Side chains at the interface of a minibinder and a cupin protein

The target was a cupin domain-containing protein from an unclassified Pseudoxanthomonas: MHRNVFLAAGALAIAVSVSSSAQDLVKTAGSGAKVILENDQVRVIELTVAPGKSTGTHTHGDHIIYFLTPGEALLTGPGKKPERRNIPQGHIEWASPVTHDTVNAGSAETRTLIIELKKPES

The starting minibinder was: NELEIEIAELEEEIRILELVIPILQNAIEQFQAQLEAAGGADTPEVQEIKRHVAKIKRAKRRLQRILREAKRDLRETKAALAVQRAQ

Backbone model:
Amino acid sequence: MHRNVFLAAGALAIAVSVSSSAQDLVKTAGSGAKVILENDQVRVIELTVAPGKSTGTHTHGDHIIYFLTPGEALLTGPGKKPERRNIPQGHIEWASPVTHDTVNAGSAETRTLIIELKKPES
Amino acid sequence: NELEIEIAELEEEIRILELVIPILQNAIEQFQAQLEAAGGADTPEVQEIKRHVAKIKRAKRRLQRILREAKRDLRETKAALAVQRAQ
């Protein structure tokens, strides 16, 4: 009954615009993103980025980044200067939700695992 | 053969889980070292790290359960294949 009213107006009121403005890494990175495992606890993506290529602008929830290869990244956020980072193979980083674009600024292909942590059941 | 396909899928799932679970453990250990270096301080930064550790530990425990179930399913599926081949 009240679901019809919700769909007509309430969908936008639930900040659907917030979630709908986010771009998923699998979509933005295209063939460079391969989902290798997904269950109710995690989604694990093997991310491959050729030299000079980028992931495209995307948004993450809570996740862990594991560097299968070393890498040199150029990180660009909205309205910010590019920031360059050198990252060793085997590096593990926690990342909070962020919207950004990442460019492989190195001379070699990079490979990483993105381990997205799904919310616990409530 | 459907059983052979299922075995291959389970073996791949197990391979990935056995890759991921140690990574989660390593992340837990790195964060726990940061907490120890903080010397018992109760800052917003320390509380955030504790929340990260809790989330990672929960995910690791649940993945370990999923891994055990996948290994059990693999054994059962291999047994079913052996029965099929004996017929």

All structures and binding outcomes here were predicted by computer, and none was measured experimentally.

The L17A/V20T/A27V mutant was predicted to bind far less tightly than the starting design, which remained the incumbent. Binder Leu17 had rested on target Leu37, and Val20 on target Val44 and Ile115, but the mutant could not be placed reliably. Shortening the leucine and making the valine polar plausibly weakened this hydrophobic contact, although the added bulk at position 27 may also have mattered.

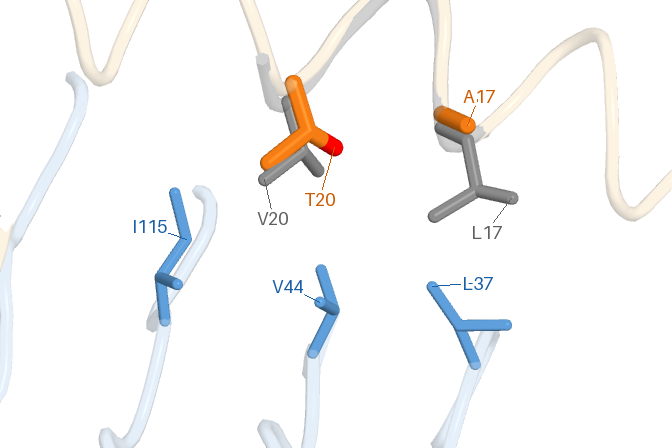
V20T and L17A are laid onto the earlier pose near target Leu37, Val44 and Ile115, with old side chains gray, new ones orange and target residues blue. Here and below, any dashes link polar atoms that lie close in one sampled model; the description keeps to bonds found in a majority of the models.

For I16D/L24F/A59G, the computed strength of binding shrank sharply. Binder Ile16 had lain against target Ile36 and Leu37, whereas Leu24 and Ala59 had only grazed the surface. No dependable arrangement emerged for the mutant. Aspartate is costly to bury against hydrocarbon and glycine loosens helices, so either could have contributed.

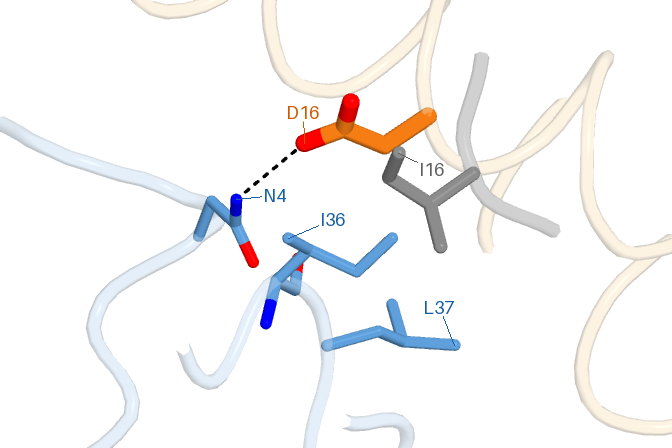
I16D is shown with target Asn4, Ile36 and Leu37.

In this binder, F31L/H52L/L63F greatly reduced predicted binding. Leu31 let go of target Trp94, and Leu52 still touched that ring but lacked the histidine's hydrogen bond to it. Phe63 left target Gln41, kept Val42 and reached Val44 and Ile115. The binder shifted, breaking the salt bridge from its Lys55 to target Asp62, which suggested that the damage spread beyond the replacements.

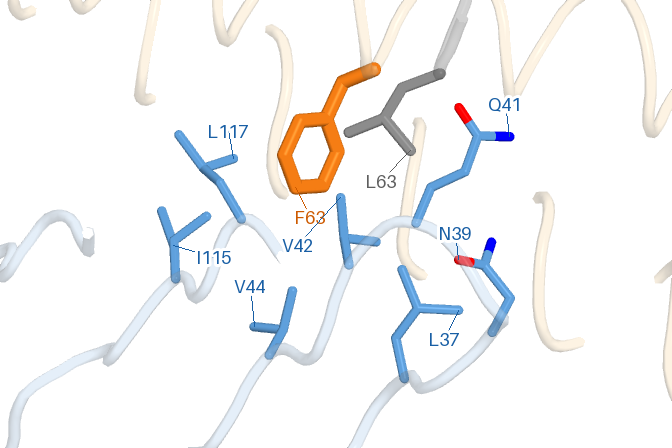
L63F is shown among target Gln41, Val42, Val44 and Ile115.

Put simply, L19P/I23E/I66E made the modelled binder stick far less tightly. Ile23 had nestled among target Tyr66, Ile92 and Ile115; glutamate retained only Tyr66, and Pro19 lost target Leu113. Glu66 hydrogen-bonded to target Asn39, but the binder moved and its Ile16, Leu17 and Val20 shed contacts. A charge in a greasy patch and a proline within a helix were both likely liabilities.

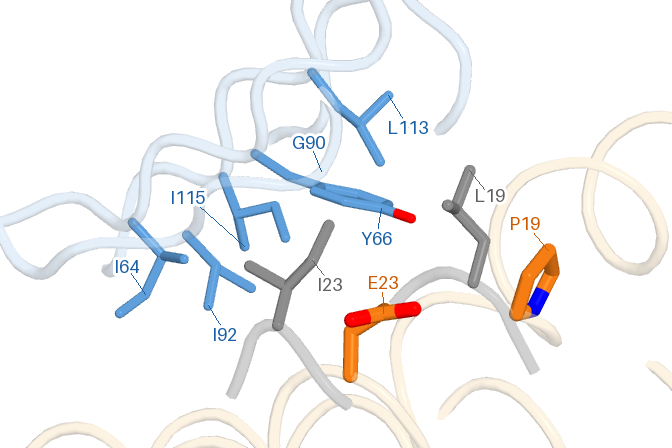
I23E and L19P are shown with target Tyr66, Ile92, Leu113 and Ile115.

V20T/R62K seemed to diminish predicted affinity. Lys62 met target Gln41 as arginine had, while Thr20 kept target Ile115 but lost Val44. Threonine resembles valine in shape, with a hydroxyl in place of a methyl, so polarity at position 20 was the likelier cause.

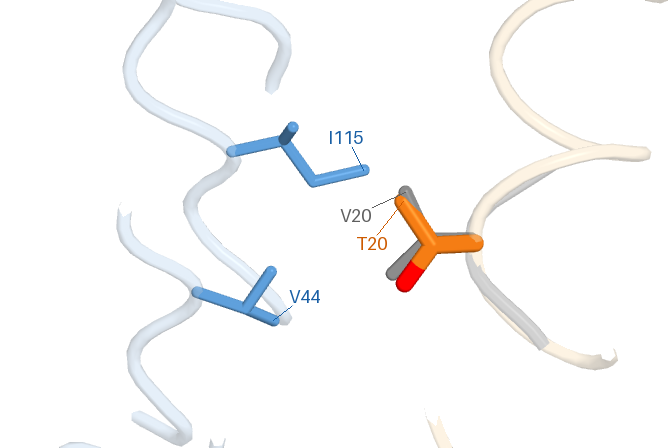
V20T is shown near target Val44 and Ile115, with the old binder laid onto the new pose.

Relative to the incumbent, L17M/L19M/R58H seemed to leave computed complex formation about the same, and it was not kept. Met17, Met19 and His58 retained their respective target partners, Leu37, Leu113 and Pro120. Flexible, nonpolar methionine apparently stood in for leucine. Elsewhere, binder Leu63 lost its contacts while new ones formed near the target's amino terminus.

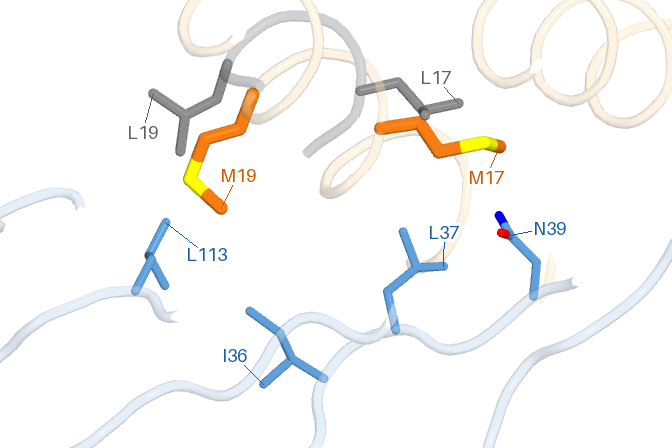
L17M and L19M are shown with target Leu37 and Leu113.

The P22W/H52K/A59K mutant was expected to bind more tightly, and it became the incumbent. Pro22 had made no lasting contact, but Trp22 lay against target Tyr66. Lys52 stayed on target Trp94 without the histidine's hydrogen bond. Where alanine had only brushed target Leu117, Lys59 leaned on it and hydrogen-bonded to the target's Gln41 side chain and the backbone of Gln41 and Lys118. Removing proline may also have steadied the first helix, but the credit could not be divided.

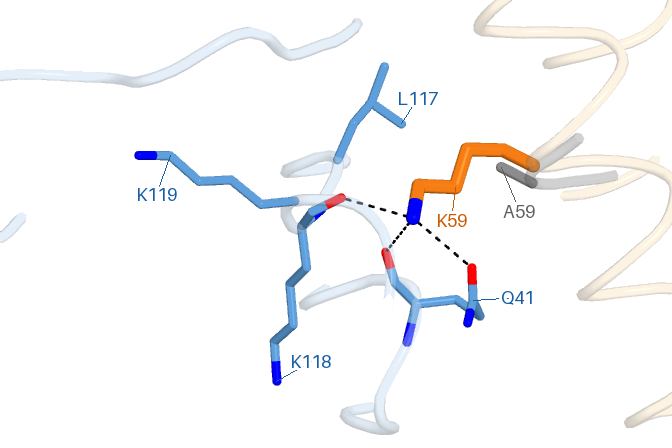
A59K is shown with target Gln41, Leu117 and Lys118.

For L19I/K52R/K59Q, the predicted strength of binding persisted, and the incumbent stayed. Ile19 only skimmed target Leu113, and Arg52 remained on target Trp94. Gln59 preserved the hydrogen bonds to the target backbone but gave up the lysine's other contacts, suggesting that a positive charge was unnecessary there.

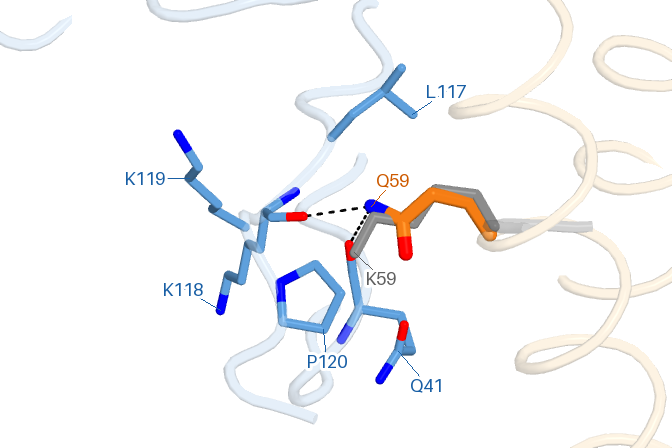
K59Q is shown with target Gln41, Leu117 and Lys118.

In this binder, I23Y/N26L severely reduced modelled binding. Tyr23 kept target Tyr66 but traded Ile92 and Ile115 for Leu113, while Leu26 scarcely reached target Ile92, the asparagine's former partner. Binder Leu19 and Trp22 also lost their contacts. The tyrosine was perhaps too large for the isoleucine's place and displaced its neighbors.

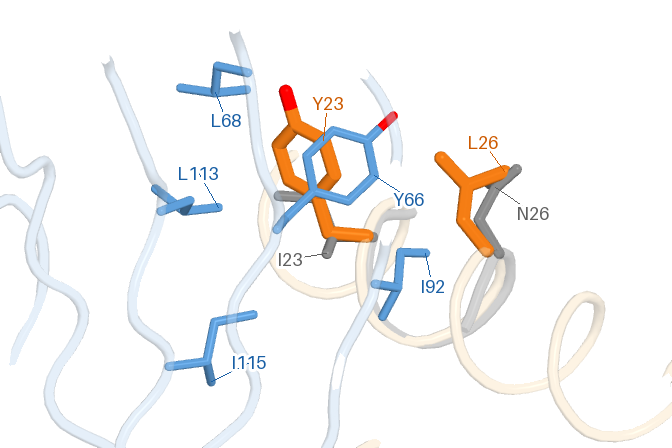
I23Y and N26L are shown near target Tyr66, Ile92 and Leu113, with the old binder laid onto the new pose.

Put simply, K52W/K59P was predicted to stick about as before, and it was not adopted. Trp52 still lay on target Trp94, but Pro59 lost the lysine's hydrogen bonds. New contacts from binder Leu24 to target Ile115 and from binder Lys55 to target Trp94 may have compensated, or those bonds may have been worth little.

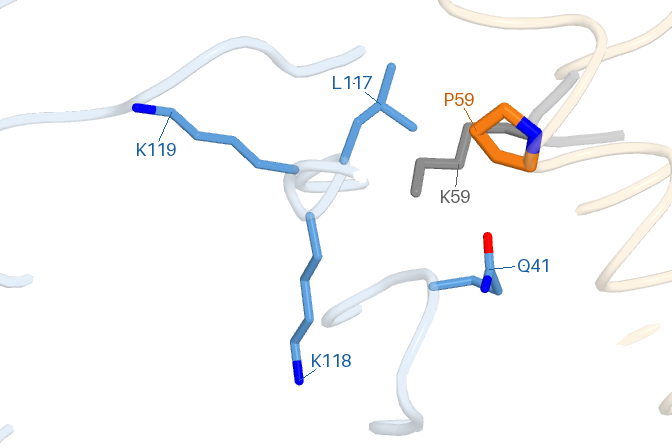
K59P is shown with target Gln41, Leu117 and Lys118.

V20L/I23Y/K52E seemed to diminish computed affinity drastically. No trustworthy complex was obtained, so only the old contacts offered clues. Val20 and Ile23 had shared target Ile115, and enlarging both could have overcrowded that spot. Glutamate also reversed the charge beside target Trp94.

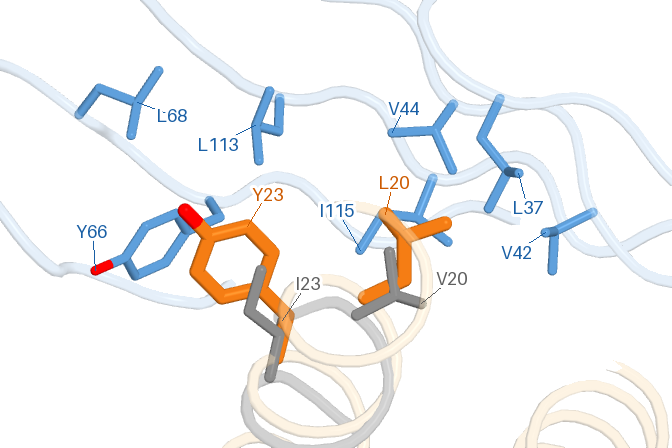
I23Y and V20L are laid onto the earlier pose near target Val44, Tyr66 and Ile115.

Relative to the incumbent, A27M/K55W seemed to favor predicted complex formation, and both replacements were carried forward. Ala27 had hardly reached the target, whereas Met27 spread over its Ile64, Glu93 and Trp94. Trp55 surrendered the salt bridge to target Asp62 but covered that residue, Trp94 and Leu117. Binder Trp22 also reached target Ile92, whose backbone gained a hydrogen bond from binder Gln30. Burying more nonpolar surface probably outweighed the lost charge pair.

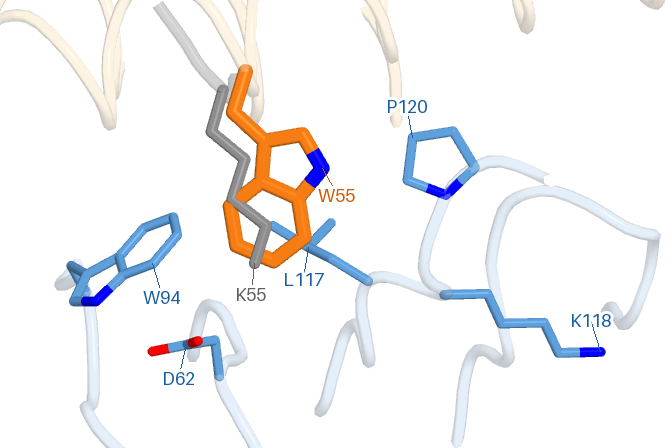
K55W is shown with target Asp62, Trp94 and Leu117.

The N26T/K52R mutant was expected to bind about as well as the new incumbent, which was retained. Thr26 kept the contact with target Ile92, and Arg52 stayed on target Trp94 while adding a hydrogen bond to Ser96. Such bonds often yield little, because they replace bonds to water.

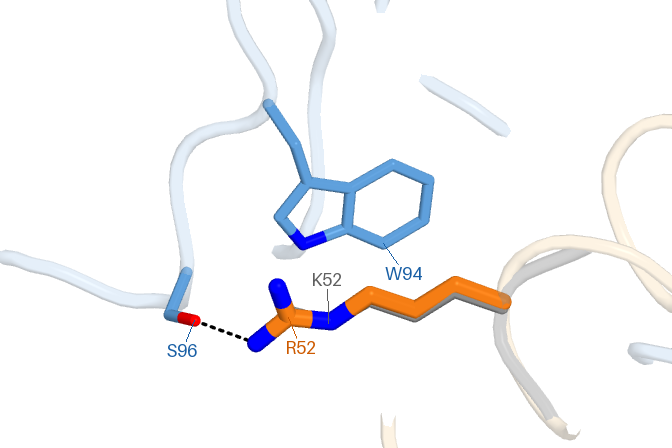
K52R is shown near target Trp94 and Ser96, with the old binder laid onto the new pose.

For I23F/W55M/R62I, the modelled strength of binding shrank. Phe23 kept the isoleucine's partners and added target Leu113, but binder Leu19 lost that same residue and binder Trp22 lost target Tyr66. Met55 held only target Trp94, while Ile62 remained on target Gln41. Crowding at position 23 and thinner coverage at 55 were both plausible causes.

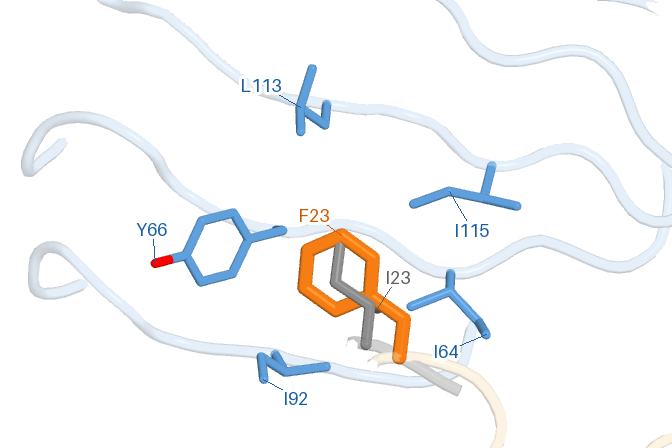
I23F is shown among target Tyr66, Ile92, Leu113 and Ile115.

In this binder, L24P/K52A/R62F reduced predicted binding by a wide margin. Ala52 and Phe62 still met target Trp94 and Gln41, respectively, and Pro24 gained target Ile115. Binder Leu63 lost its contacts, but that had been tolerated before, so the contacts explained little. Proline, which lacks a backbone amide hydrogen, may have disturbed the first helix.

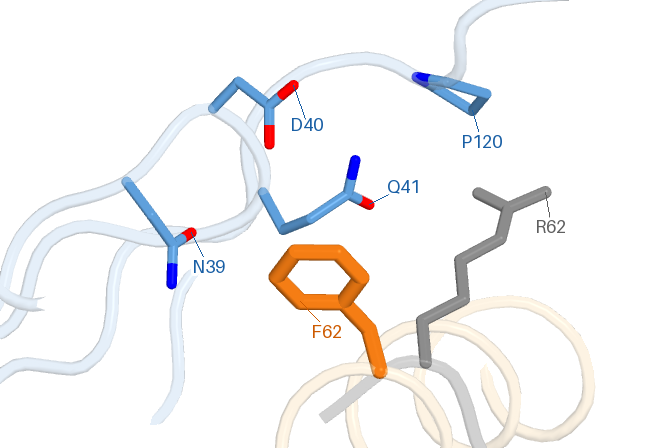
R62F is shown with target Asn39, Asp40, Gln41 and Pro120.

Put simply, K52R/W55Q made the modelled binder stick less tightly. Arg52 again hydrogen-bonded to target Ser96, but Gln55 only grazed target Asp62, Trp94 and Leu117, which tryptophan had covered. Because K52R had already appeared in neutral mutants, losing the broad indole ring was the probable cause.

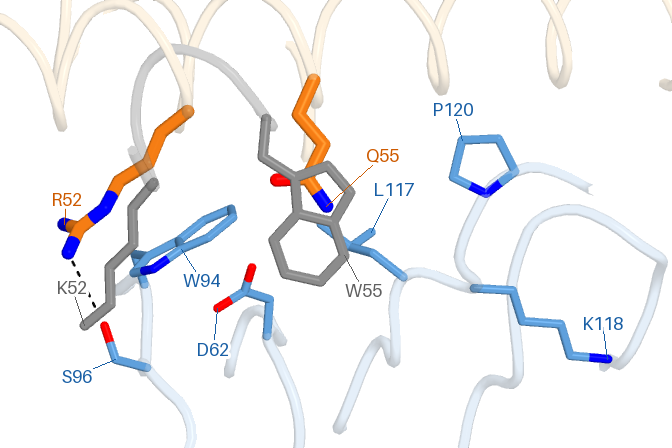
W55Q and K52R are shown with target Asp62, Trp94, Ser96 and Leu117.

I16F/N26I seemed to leave predicted affinity intact, and it was not carried forward. Phe16 took over the contacts with target Ile36 and Leu37, and Ile26 the contact with target Ile92. Position 16 apparently had room for a larger nonpolar side chain but drew no clear benefit from it.

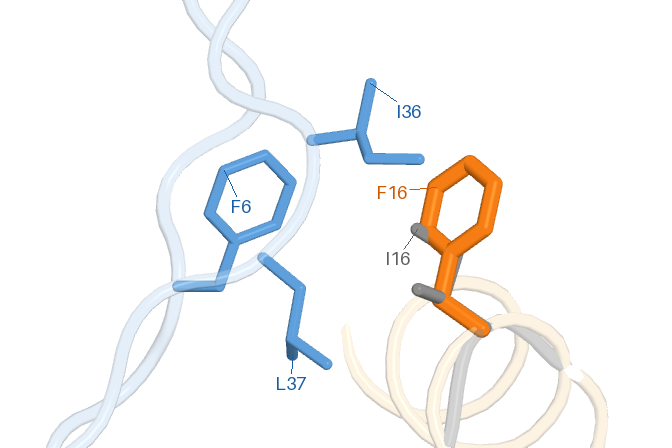
I16F is shown near target Phe6, Ile36 and Leu37, with the old binder laid onto the new pose.

Relative to the incumbent, I23M/Q30N/K52P seemed to strongly disfavor computed complex formation. Met23 lost target Ile92, the shorter Asn30 no longer bonded to that residue's backbone, and Pro52 left target Trp94, possibly distorting the second helix too. New salt bridges from binder Glu13 and Asp73 to target Arg3 evidently did not compensate.

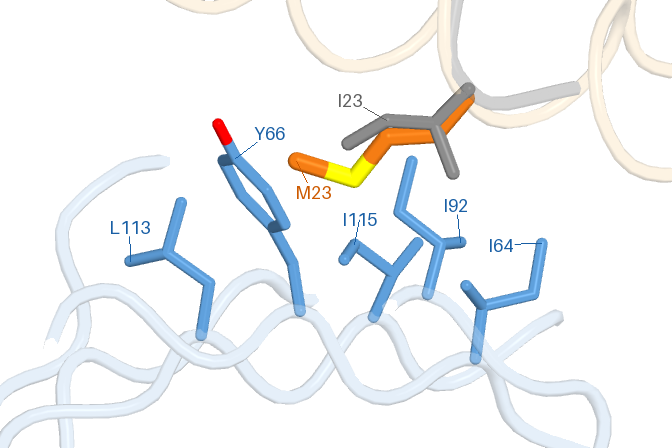
I23M is shown near target Tyr66, Ile92 and Ile115, with the old binder laid onto the new pose.

The best design overall carried P22W/A27M/H52K/K55W/A59K. It had a confidently modelled interface and was predicted to bind far better than the start.

Its sequence was: NELEIEIAELEEEIRILELVIWILQNMIEQFQAQLEAAGGADTPEVQEIKRKVAWIKRKKRRLQRILREAKRDLRETKAALAVQRAQ

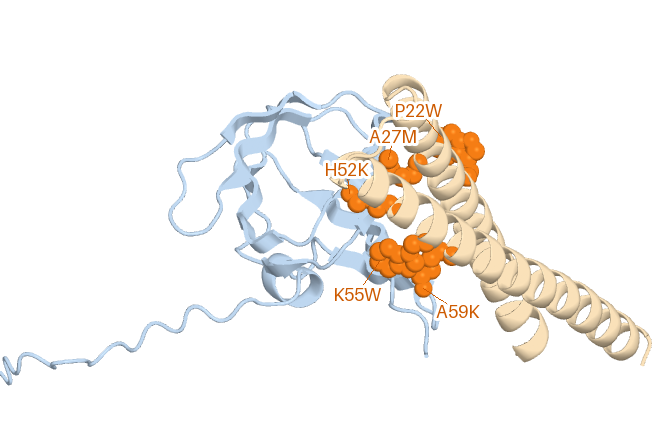
The final complex is shown with the target pale blue, the binder pale orange and side chains that differ from the start as orange spheres.

The predictions favored a binder that covered the nonpolar side chains of the target's strands, although grouped replacements left each position's role an inference. At the center, they preferred compact, branched side chains: binder Val20 against target Val44 and Ile115, and binder Ile23 among target Tyr66, Ile92 and Ile115. Every mutant that altered either fared worse. Binder positions 16, 17 and 19, facing target Ile36, Leu37 and Leu113, accepted other sizable hydrophobic residues.

Around this center, the predictions favored large nonpolar side chains: binder Trp22 on target Tyr66 and Ile92, and binder Met27 and Trp55 joining Phe31 around target Trp94. The binder was more permissive at position 26 (asparagine, threonine or isoleucine), 52 (lysine, arginine or tryptophan) and 59 (lysine, glutamine or even proline), and extra hydrogen bonds did not reliably help. The changes to avoid, by these predictions, were polarity or charge at binder positions 16, 20 and 23, aromatic bulk at 23, a smaller side chain in place of Trp55, and proline at 19, 24 or 52.